Mutating a minibinder against a predicted peroxiredoxin

The target is a predicted peroxiredoxin from Hyphomicrobiales, or possibly one domain of it.

Target sequence: MHFAISATYGPTDPTRAMLPFIFATSAVQSGDSVTLMLFADAVFTAIEGVGAKLVPVGPPNRYEEIAAHPNVTLMVCKPCVEARGLAASALDKRVKLAGMNEFHAAAKQPDSRVVNF

Starting minibinder sequence: AWILLLISWIIWINIKGVYRGFRKGLIELYKKYGKKIKKAIKKGKPNRKIIKINRKLNKKLRKLNKIKDRLIREVIKILTKP

Here is the predicted structure of the unmutated complex.
Amino acid sequence: MHFAISATYGPTDPTRAMLPFIFATSAVQSGDSVTLMLFADAVFTAIEGVGAKLVPVGPPNRYEEIAAHPNVTLMVCKPCVEARGLAASALDKRVKLAGMNEFHAAAKQPDSRVVNF
Amino acid sequence: AWILLLISWIIWINIKGVYRGFRKGLIELYKKYGKKIKKAIKKGKPNRKIIKINRKLNKKLRKLNKIKDRLIREVIKILTKP
């Protein structure tokens, strides 16, 4: 099964910012594949060195595990990054700059489910 | 047309400036409080102390976010007033 996960919360709300990564952990542990897309302020989580430093209240930090996982495609919204003045070189090298078309394609797969955070 | 392009360029630069300051504040807070949390764990501090440090970080993160949102609103308001 495939999960298309959207995320809108960034590092100023680290608990909510981590929830998409927690869901992705459960999904890959069950043998599923994941497309995780960071929109809006969530793109700040993908800045080099930031995601691993989030300190959620309750859940553990799963950023590094998910960003490195072969069954996970970690995407950041390119227009969102541009609007926020973030250079591609400032982002985690494992992320893919993508648009809504790429997220829509992932969500449209026959055995796909959408989860929005 | 020239005036509208100039206005759009000024808004764009000011918005990106706000986000640049936001990014710097974000990195600084996580660097500072990350060090404090690592030090507390290394010293074997109880979970209550670690939770207290995290609450201080979250309070400052919320304030940083509110300042960023306010500044974006002010830039748009000032530059789009007749």
């Amino acid at each position: 099964m495939h999960f298309a996960i959207s995320a809108t919360y960034g590092p100023t709300d680290p608990t909510r910012a981590m929830l998409p990564f927690i869901f992705a952990t459960s999904a890959v542990q069950s043998g599923d594949s994941v497309t995780l897309m960071l929109f809006a302020d969530a793109v700040f989580t993908a800045i080099e060195g930031v995601g691993a430093k989030l300190v959620p209240v309750g859940p553990p930090n799963r950023y590094e595990e998910i960003a490195a996982h072969p069954n996970v495609t970690l995407m950041v919204c390119k227009p969102c990054v541009e609007a926020r003045g973030l250079a591609a070189s400032a982002l985690d090298k494992r992320v893919k700059l993508a648009g809504m078309n790429e997220f829509h394609a992932a969500a449209k797969q026959p055995d796909s489910r959408v989860v929005n955070f | 047309a020239w005036i509208l392009l100039l206005i759009s360029w000024i808004i764009w630069i000011n918005i990106k400036g706000v986000y640049r300051g936001f990014r710097k504040g974000l990195i600084e807070l996580y660097k500072k409080y990350g060090k404090k949390i690592k030090k507390a764990i290394k010293k074997g501090k109880p979970n209550r102390k670690i939770i207290k440090i995290n609450r201080k970080l979250n309070k400052k993160l919320r304030k940083l976010n509110k300042i960023k949102d306010r500044l974006i609103r002010e830039v748009i308001k000032i530059l789009t007033k007749p």

All structures and binding effects described here are computed predictions, not measurements.

Q: L26, on the binder's first helix, rests against target P11 and F44. What does the mutation L26Y do?

A: The mutant is a far poorer predicted binder, and its position on the target is uncertain. Tyrosine may be too bulky or polar for this hydrophobic spot. The starting design remains the parent sequence, the best so far, from which each mutant is made and against which it is judged.

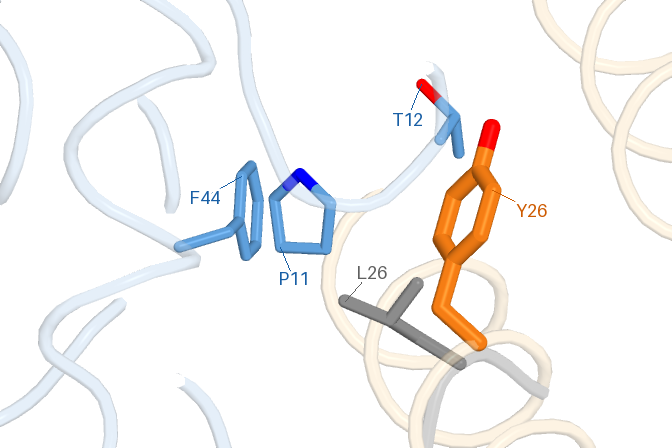
L26Y is overlaid on the parent's pose near target P11, T12 and F44, with the old side chain gray, the new one orange and target residues blue. Throughout, dashed lines are the polar contacts of just the one model drawn; the text goes by what most predictions agree on, which may be fewer bonds.

Q: Binder F22, on the first helix, packs against target T12 and F44, while R62, on the second, only grazes T12. How does F22L with R62Q fare?

A: Predicted affinity is lower, and no reliable binding mode emerges. Losing the aromatic ring beside target F44 is the likelier cause, though the two mutations are not tested separately.

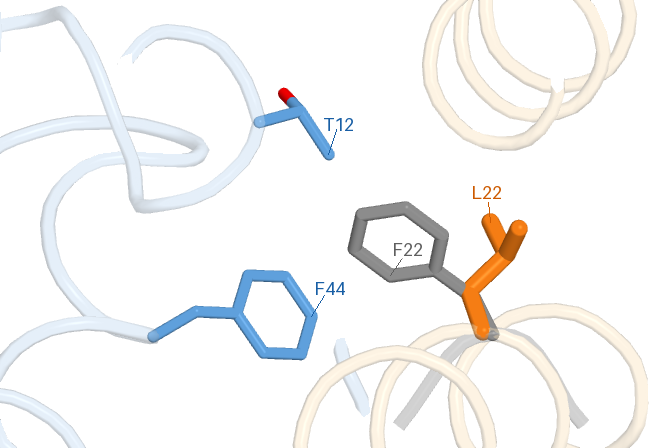
F22L is overlaid on the parent's pose beside target T12 and F44.

Q: On the second helix, binder N54 touches target V55 and hydrogen-bonds to its backbone, and K68 forms a salt bridge with target D41. What happens with N54V and K68Y?

A: The pair is predicted to destabilize the complex severely, leaving its geometry unclear. Valine's side chain cannot hydrogen-bond and tyrosine has no positive charge, so either loss could be responsible.

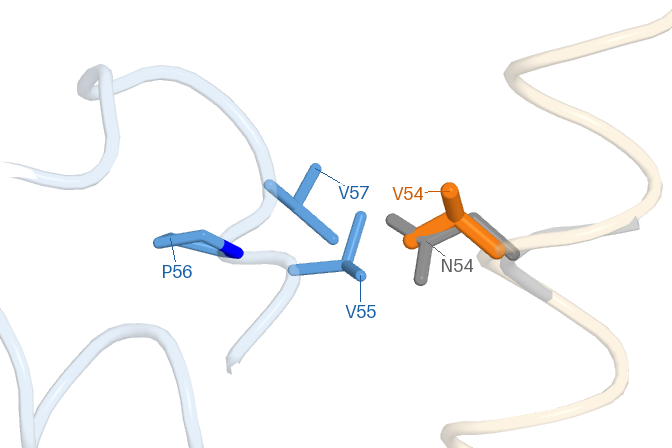
N54V is placed on the parent's pose near target V55, P56 and V57.

Q: Binder L26 contacts target P11 and F44, whereas I51, on the second helix, has no lasting target contact. What about L26I with I51R?

A: This mutant is a far better predicted binder and becomes the parent sequence. I26 keeps target P11 and F44 and adds T12, while R51 makes no consistent contact. Elsewhere, binder W12 picks up target E82, and binder R23 picks up F44. Isoleucine branches closer to the backbone than leucine and may fit this patch more snugly, but an indirect contribution from R51 is possible.

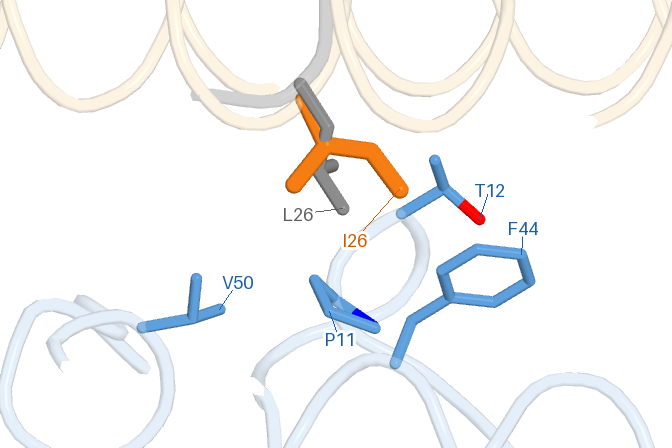
L26I is shown with target P11, T12, F44 and V50.

Q: Binder Y30, on the first helix, hydrogen-bonds to the backbone of target P11 and lies against P11, K53 and L54. Binder L61, on the second, touches target T12 and P14. What follows from Y30L and L61M?

A: The modelled interface deteriorates. L30 touches target V50, K53 and L54 but gives up P11 and the hydrogen bond, M61 keeps only T12, and binder W12 loses target E82. A looser hold on the target's P11 to P14 stretch, through either mutation, is a plausible reason.

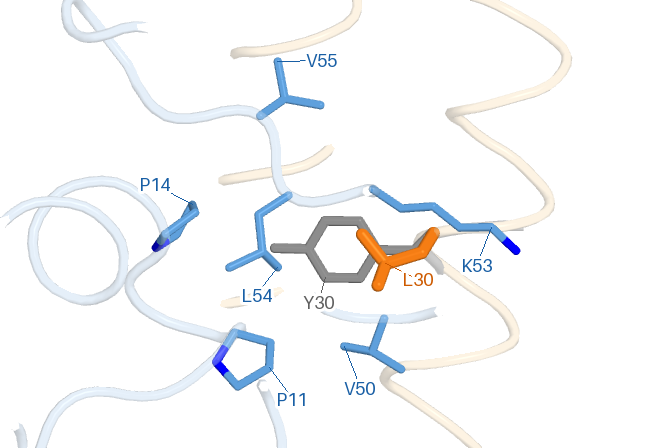
Y30L appears among target P11, P14, V50, K53, L54 and V55.

Q: Binder W12, on the first helix, leans on target E82 and A83, and N58, on the second, brushes target P14 and V57. How do W12N and N58F compare with the parent?

A: Predicted affinity is about the same, so neither is kept. N12 has no stable contact, F58 packs against target P14, and binder R23 loses its contact with target L86. The gains and losses may cancel, or each may matter little.

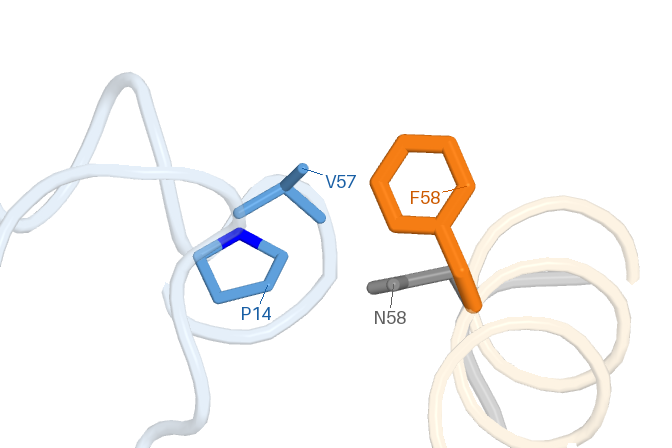
N58F is shown beside target P14 and V57.

Q: Binder W12 touches target E82 and A83, and R23, further along the first helix, lies against target F44, I47 and L86. What do W12R and R23D do?

A: Predicted affinity is much lower, and the binder cannot be placed with confidence. Arginine has a long hydrocarbon stem that can cover hydrophobic residues. A short, charged aspartate at position 23 probably cannot, although W12R could also contribute.

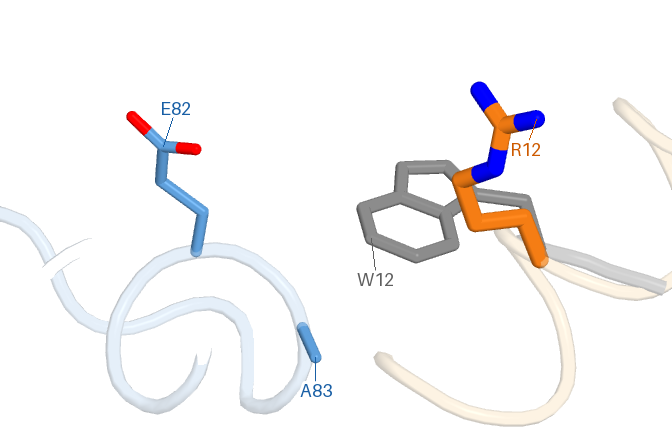
W12R is overlaid on the parent's pose near target E82 and A83.

Q: Suppose W12R, beside target E82 and A83, is instead paired with R23Y, beside target F44, I47 and L86. What then?

A: The modelled interface is about as good as the parent's, which stays in place. R12 makes no steady contact, while Y23 covers target F44 and I47. Since this mutant differs from the previous one only at position 23, aspartate is implicated in that drop. A ring can apparently do much of the packing that arginine's stem does.

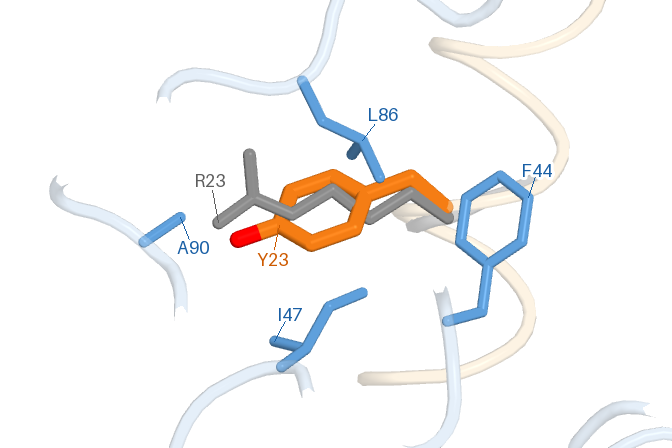
R23Y is shown with target F44, I47, L86 and A90.

Q: Binder Y19, on the first helix, sits against target F44 and R84. What is the effect of Y19L alone?

A: It is predicted to destabilize the complex greatly, and no dependable contacts can be assigned. Leucine is still hydrophobic, so the site probably needs something more from tyrosine: its reach, flat ring or hydroxyl.

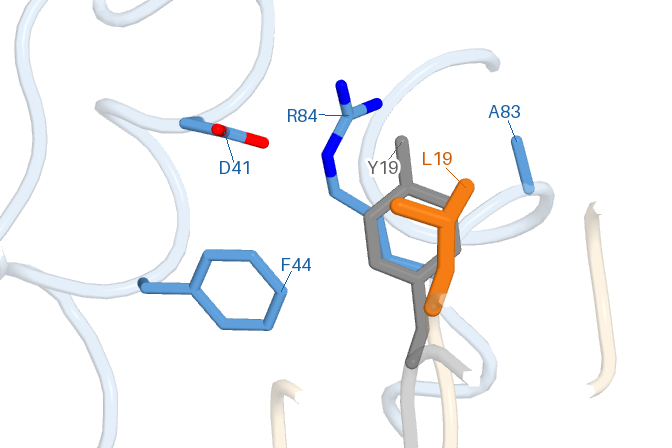
Y19L appears with target D41, F44, A83 and R84.

Q: Binder K16 touches target G85, a helical turn away from where Y19 meets target F44 and R84. How does K16P with Y19F turn out?

A: The result is a much poorer predicted binder with no well-defined placement. Proline lacks the backbone hydrogen that helices rely on and may distort the first helix. Phenylalanine also removes the hydroxyl at position 19, and the two effects cannot be separated here.

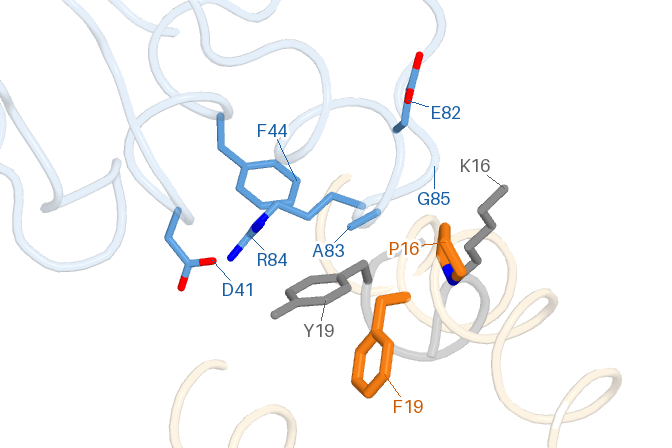
Y19F and K16P are laid onto the parent's pose near target D41, F44, E82, A83, R84 and G85.

Q: Binder R23 covers target F44, I47 and L86, while Y30 bonds to the target's P11 backbone and touches K53 and L54. What comes of R23Y with Y30I?

A: Predicted affinity is far lower, and the bound arrangement is uncertain. R23Y is tolerated alongside W12R, so suspicion falls on Y30I, which has neither tyrosine's length nor its hydrogen-bonding group.

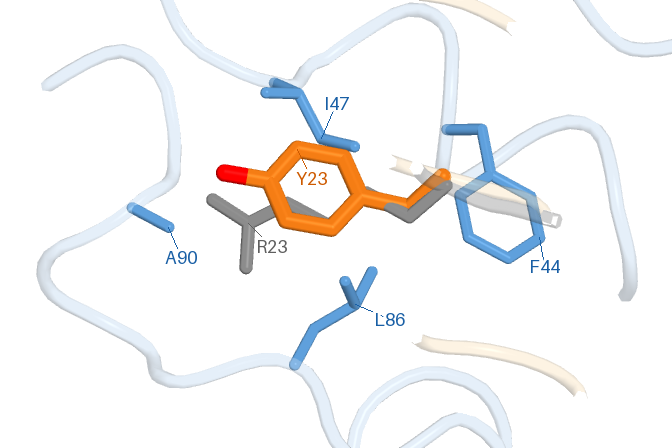
R23Y is drawn beside target F44, I47, L86 and A90.

Q: Neither G17 on the binder's first helix nor L71 on its second keeps in contact with the target. What do G17K and L71E change?

A: The mutant is a better predicted binder, and both mutations join the parent sequence. Neither new residue steadily touches the target, and binder W12 loses target E82, so contacts do not explain the gain. Lysine favors helices more than glycine does, and glutamate suits water better than leucine, so the benefit may lie within the binder itself.

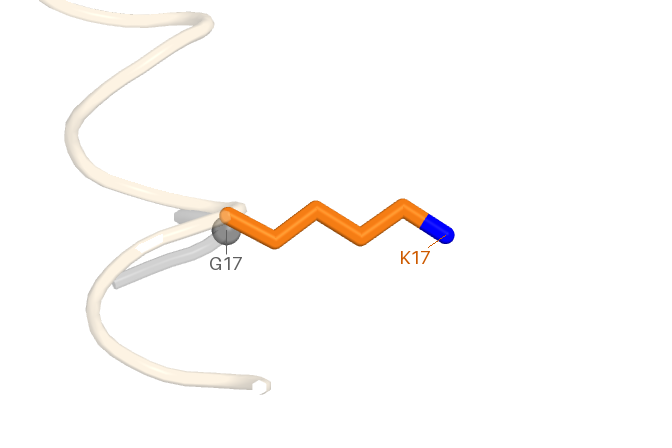
G17K is shown with no target residue close enough to draw.

Q: Binder R23 lies on target F44, I47 and L86, and binder L61 on target T12 and P14. How about R23L with L61H?

A: Together they are predicted to destabilize the complex sharply, with no trustworthy pose. Histidine brings a polar ring to a spot that held a nonpolar chain, and leucine may lack the reach needed at position 23. Either could account for the result.

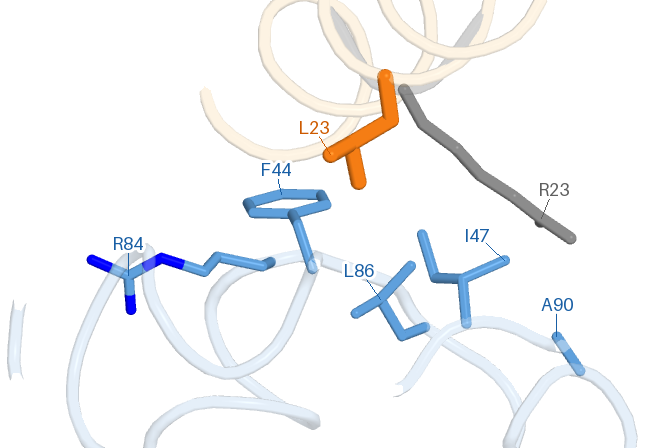
R23L is overlaid on the parent's pose near target F44, I47, R84, L86 and A90.

Q: Binder W12 now only skims target A83, while L61 still meets target T12 and P14. What happens with W12Y and L61I?

A: Predicted affinity is much lower, and the new contacts cannot be established. Given how little W12 touches, the altered branching at position 61 seems the likelier cause, though it is not isolated.

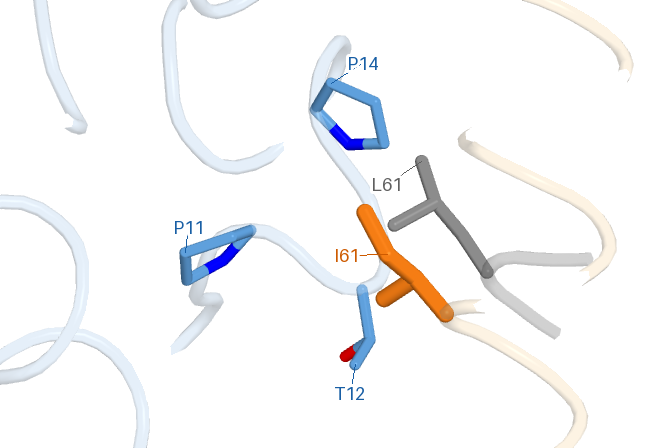
L61I is shown with target P11, T12 and P14.

Q: Binder Y30 hydrogen-bonds to the target's P11 backbone and packs against P11, K53 and L54. What does Y30M do by itself?

A: The modelled interface deteriorates. Like leucine before it, methionine touches target V50, K53 and L54 but misses P11, and binder I37 also loses target V55. This suggests that hydrophobic packing alone does not replace tyrosine's link to P11.

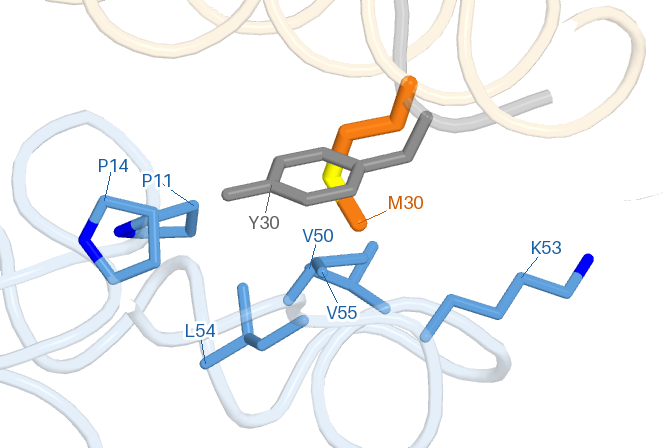
Y30M appears among target P11, P14, V50, K53, L54 and V55.

Q: Binder Y30 spans target P11, K53 and L54, and binder L61 covers target T12 and P14. Where do Y30S and L61S lead?

A: They give a far poorer predicted binder, without a convincing bound structure. Serine has a hydroxyl, but is probably too short to reach where tyrosine's does, and both positions lose most of their packing surface.

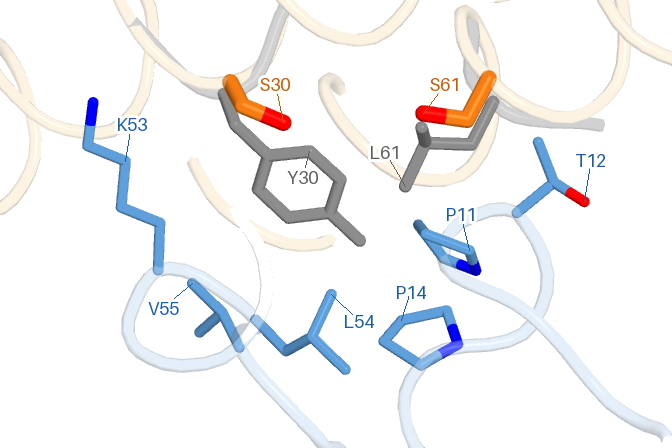
Y30S and L61S are laid onto the parent's pose near target P11, T12, P14, K53, L54 and V55.

Q: Binder I37, on the first helix, touches target V55. What is the effect of I37V?

A: Predicted affinity is essentially unchanged, and the parent keeps isoleucine. The shorter valine no longer holds a steady contact with target V55, which suggests that this contact contributes little.

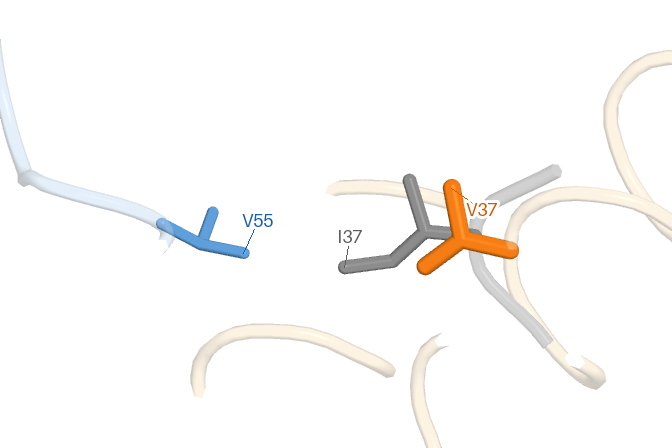
I37V is shown next to target V55.

Q: Binder W12 makes only glancing contact with target A83. How does W12N fare on its own?

A: Predicted affinity is higher, and W12N enters the parent sequence. N12 has no lasting target contact, so no new interaction explains this. Removing a large hydrophobic ring with little to pack against may help. The earlier neutral result with W12N comes with N58F, and in a parent where W12 packs more fully, either of which could mask a benefit.

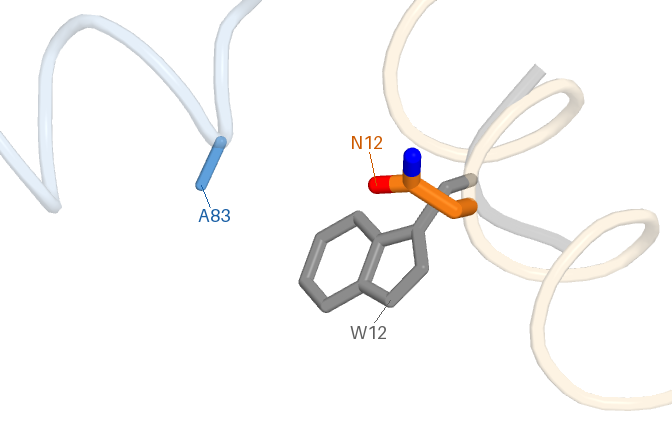
W12N is shown beside target A83.

Q: Binder Y30 still bonds to the backbone of target P11 and rests on P11, K53 and L54. What does Y30G do?

A: It is predicted to destabilize the complex heavily, leaving the binder's placement unresolved. Glycine removes the side chain behind both the packing and the hydrogen bond, and may loosen the helix too.

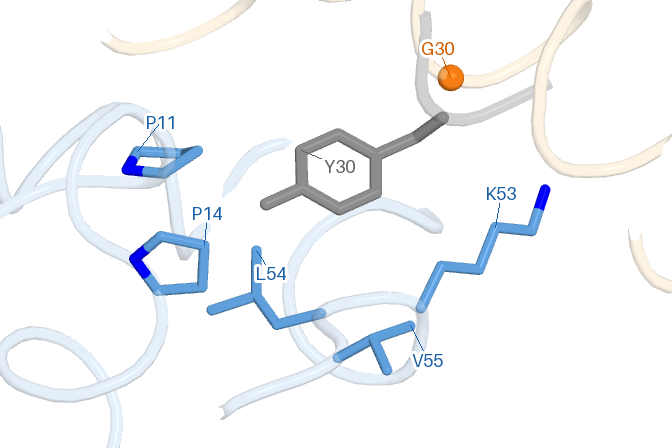
Y30G appears with target P11, P14, K53, L54 and V55.

The best design overall carries W12N, G17K, L26I, I51R and L71E. It is a far better predicted binder than the starting design, and its interface is modelled with confidence.

Final sequence: AWILLLISWIININIKKVYRGFRKGIIELYKKYGKKIKKAIKKGKPNRKIRKINRKLNKKLRKLNKIKDREIREVIKILTKP

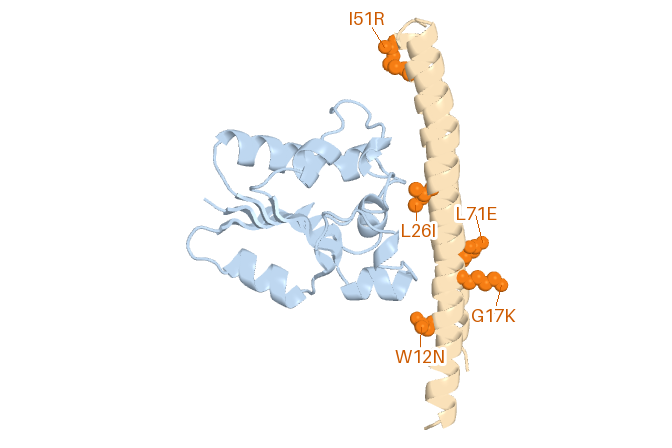
The whole final complex is shown with the target pale blue, the binder pale orange and the side chains that differ from the start as orange spheres.

For this target, the predictions favor a helical face of aromatic and hydrophobic side chains over its F44, P11 and T12. On the binder, the clearest preferences are tyrosine at 19, against target F44 and R84, and tyrosine at 30, hydrogen-bonded to the target's P11 backbone. Position 26 suits a compact aliphatic residue, with isoleucine in the best design. Paired mutations also point to phenylalanine at 22, and to a long or aromatic side chain at 23, such as arginine or tyrosine, over target F44 and I47.

On the second helix, the predictions favor keeping L61 against target T12 and P14, N54 against target V55, and K68 paired with target D41, although all this evidence comes from double mutants. In the final model N54 packs without its original hydrogen bond, and the untested binder N65 hydrogen-bonds to target T12. Positions with little or no target contact (12, 17, 51 and 71) are polar or charged in the best design, with only W12N shown to help the prediction by itself.

The changes to avoid in the binder are tyrosine at 26, leucine at 19 and smaller or aliphatic residues at 30, along with aspartate at 23 and, less certainly, proline at 16 or replacements for L61.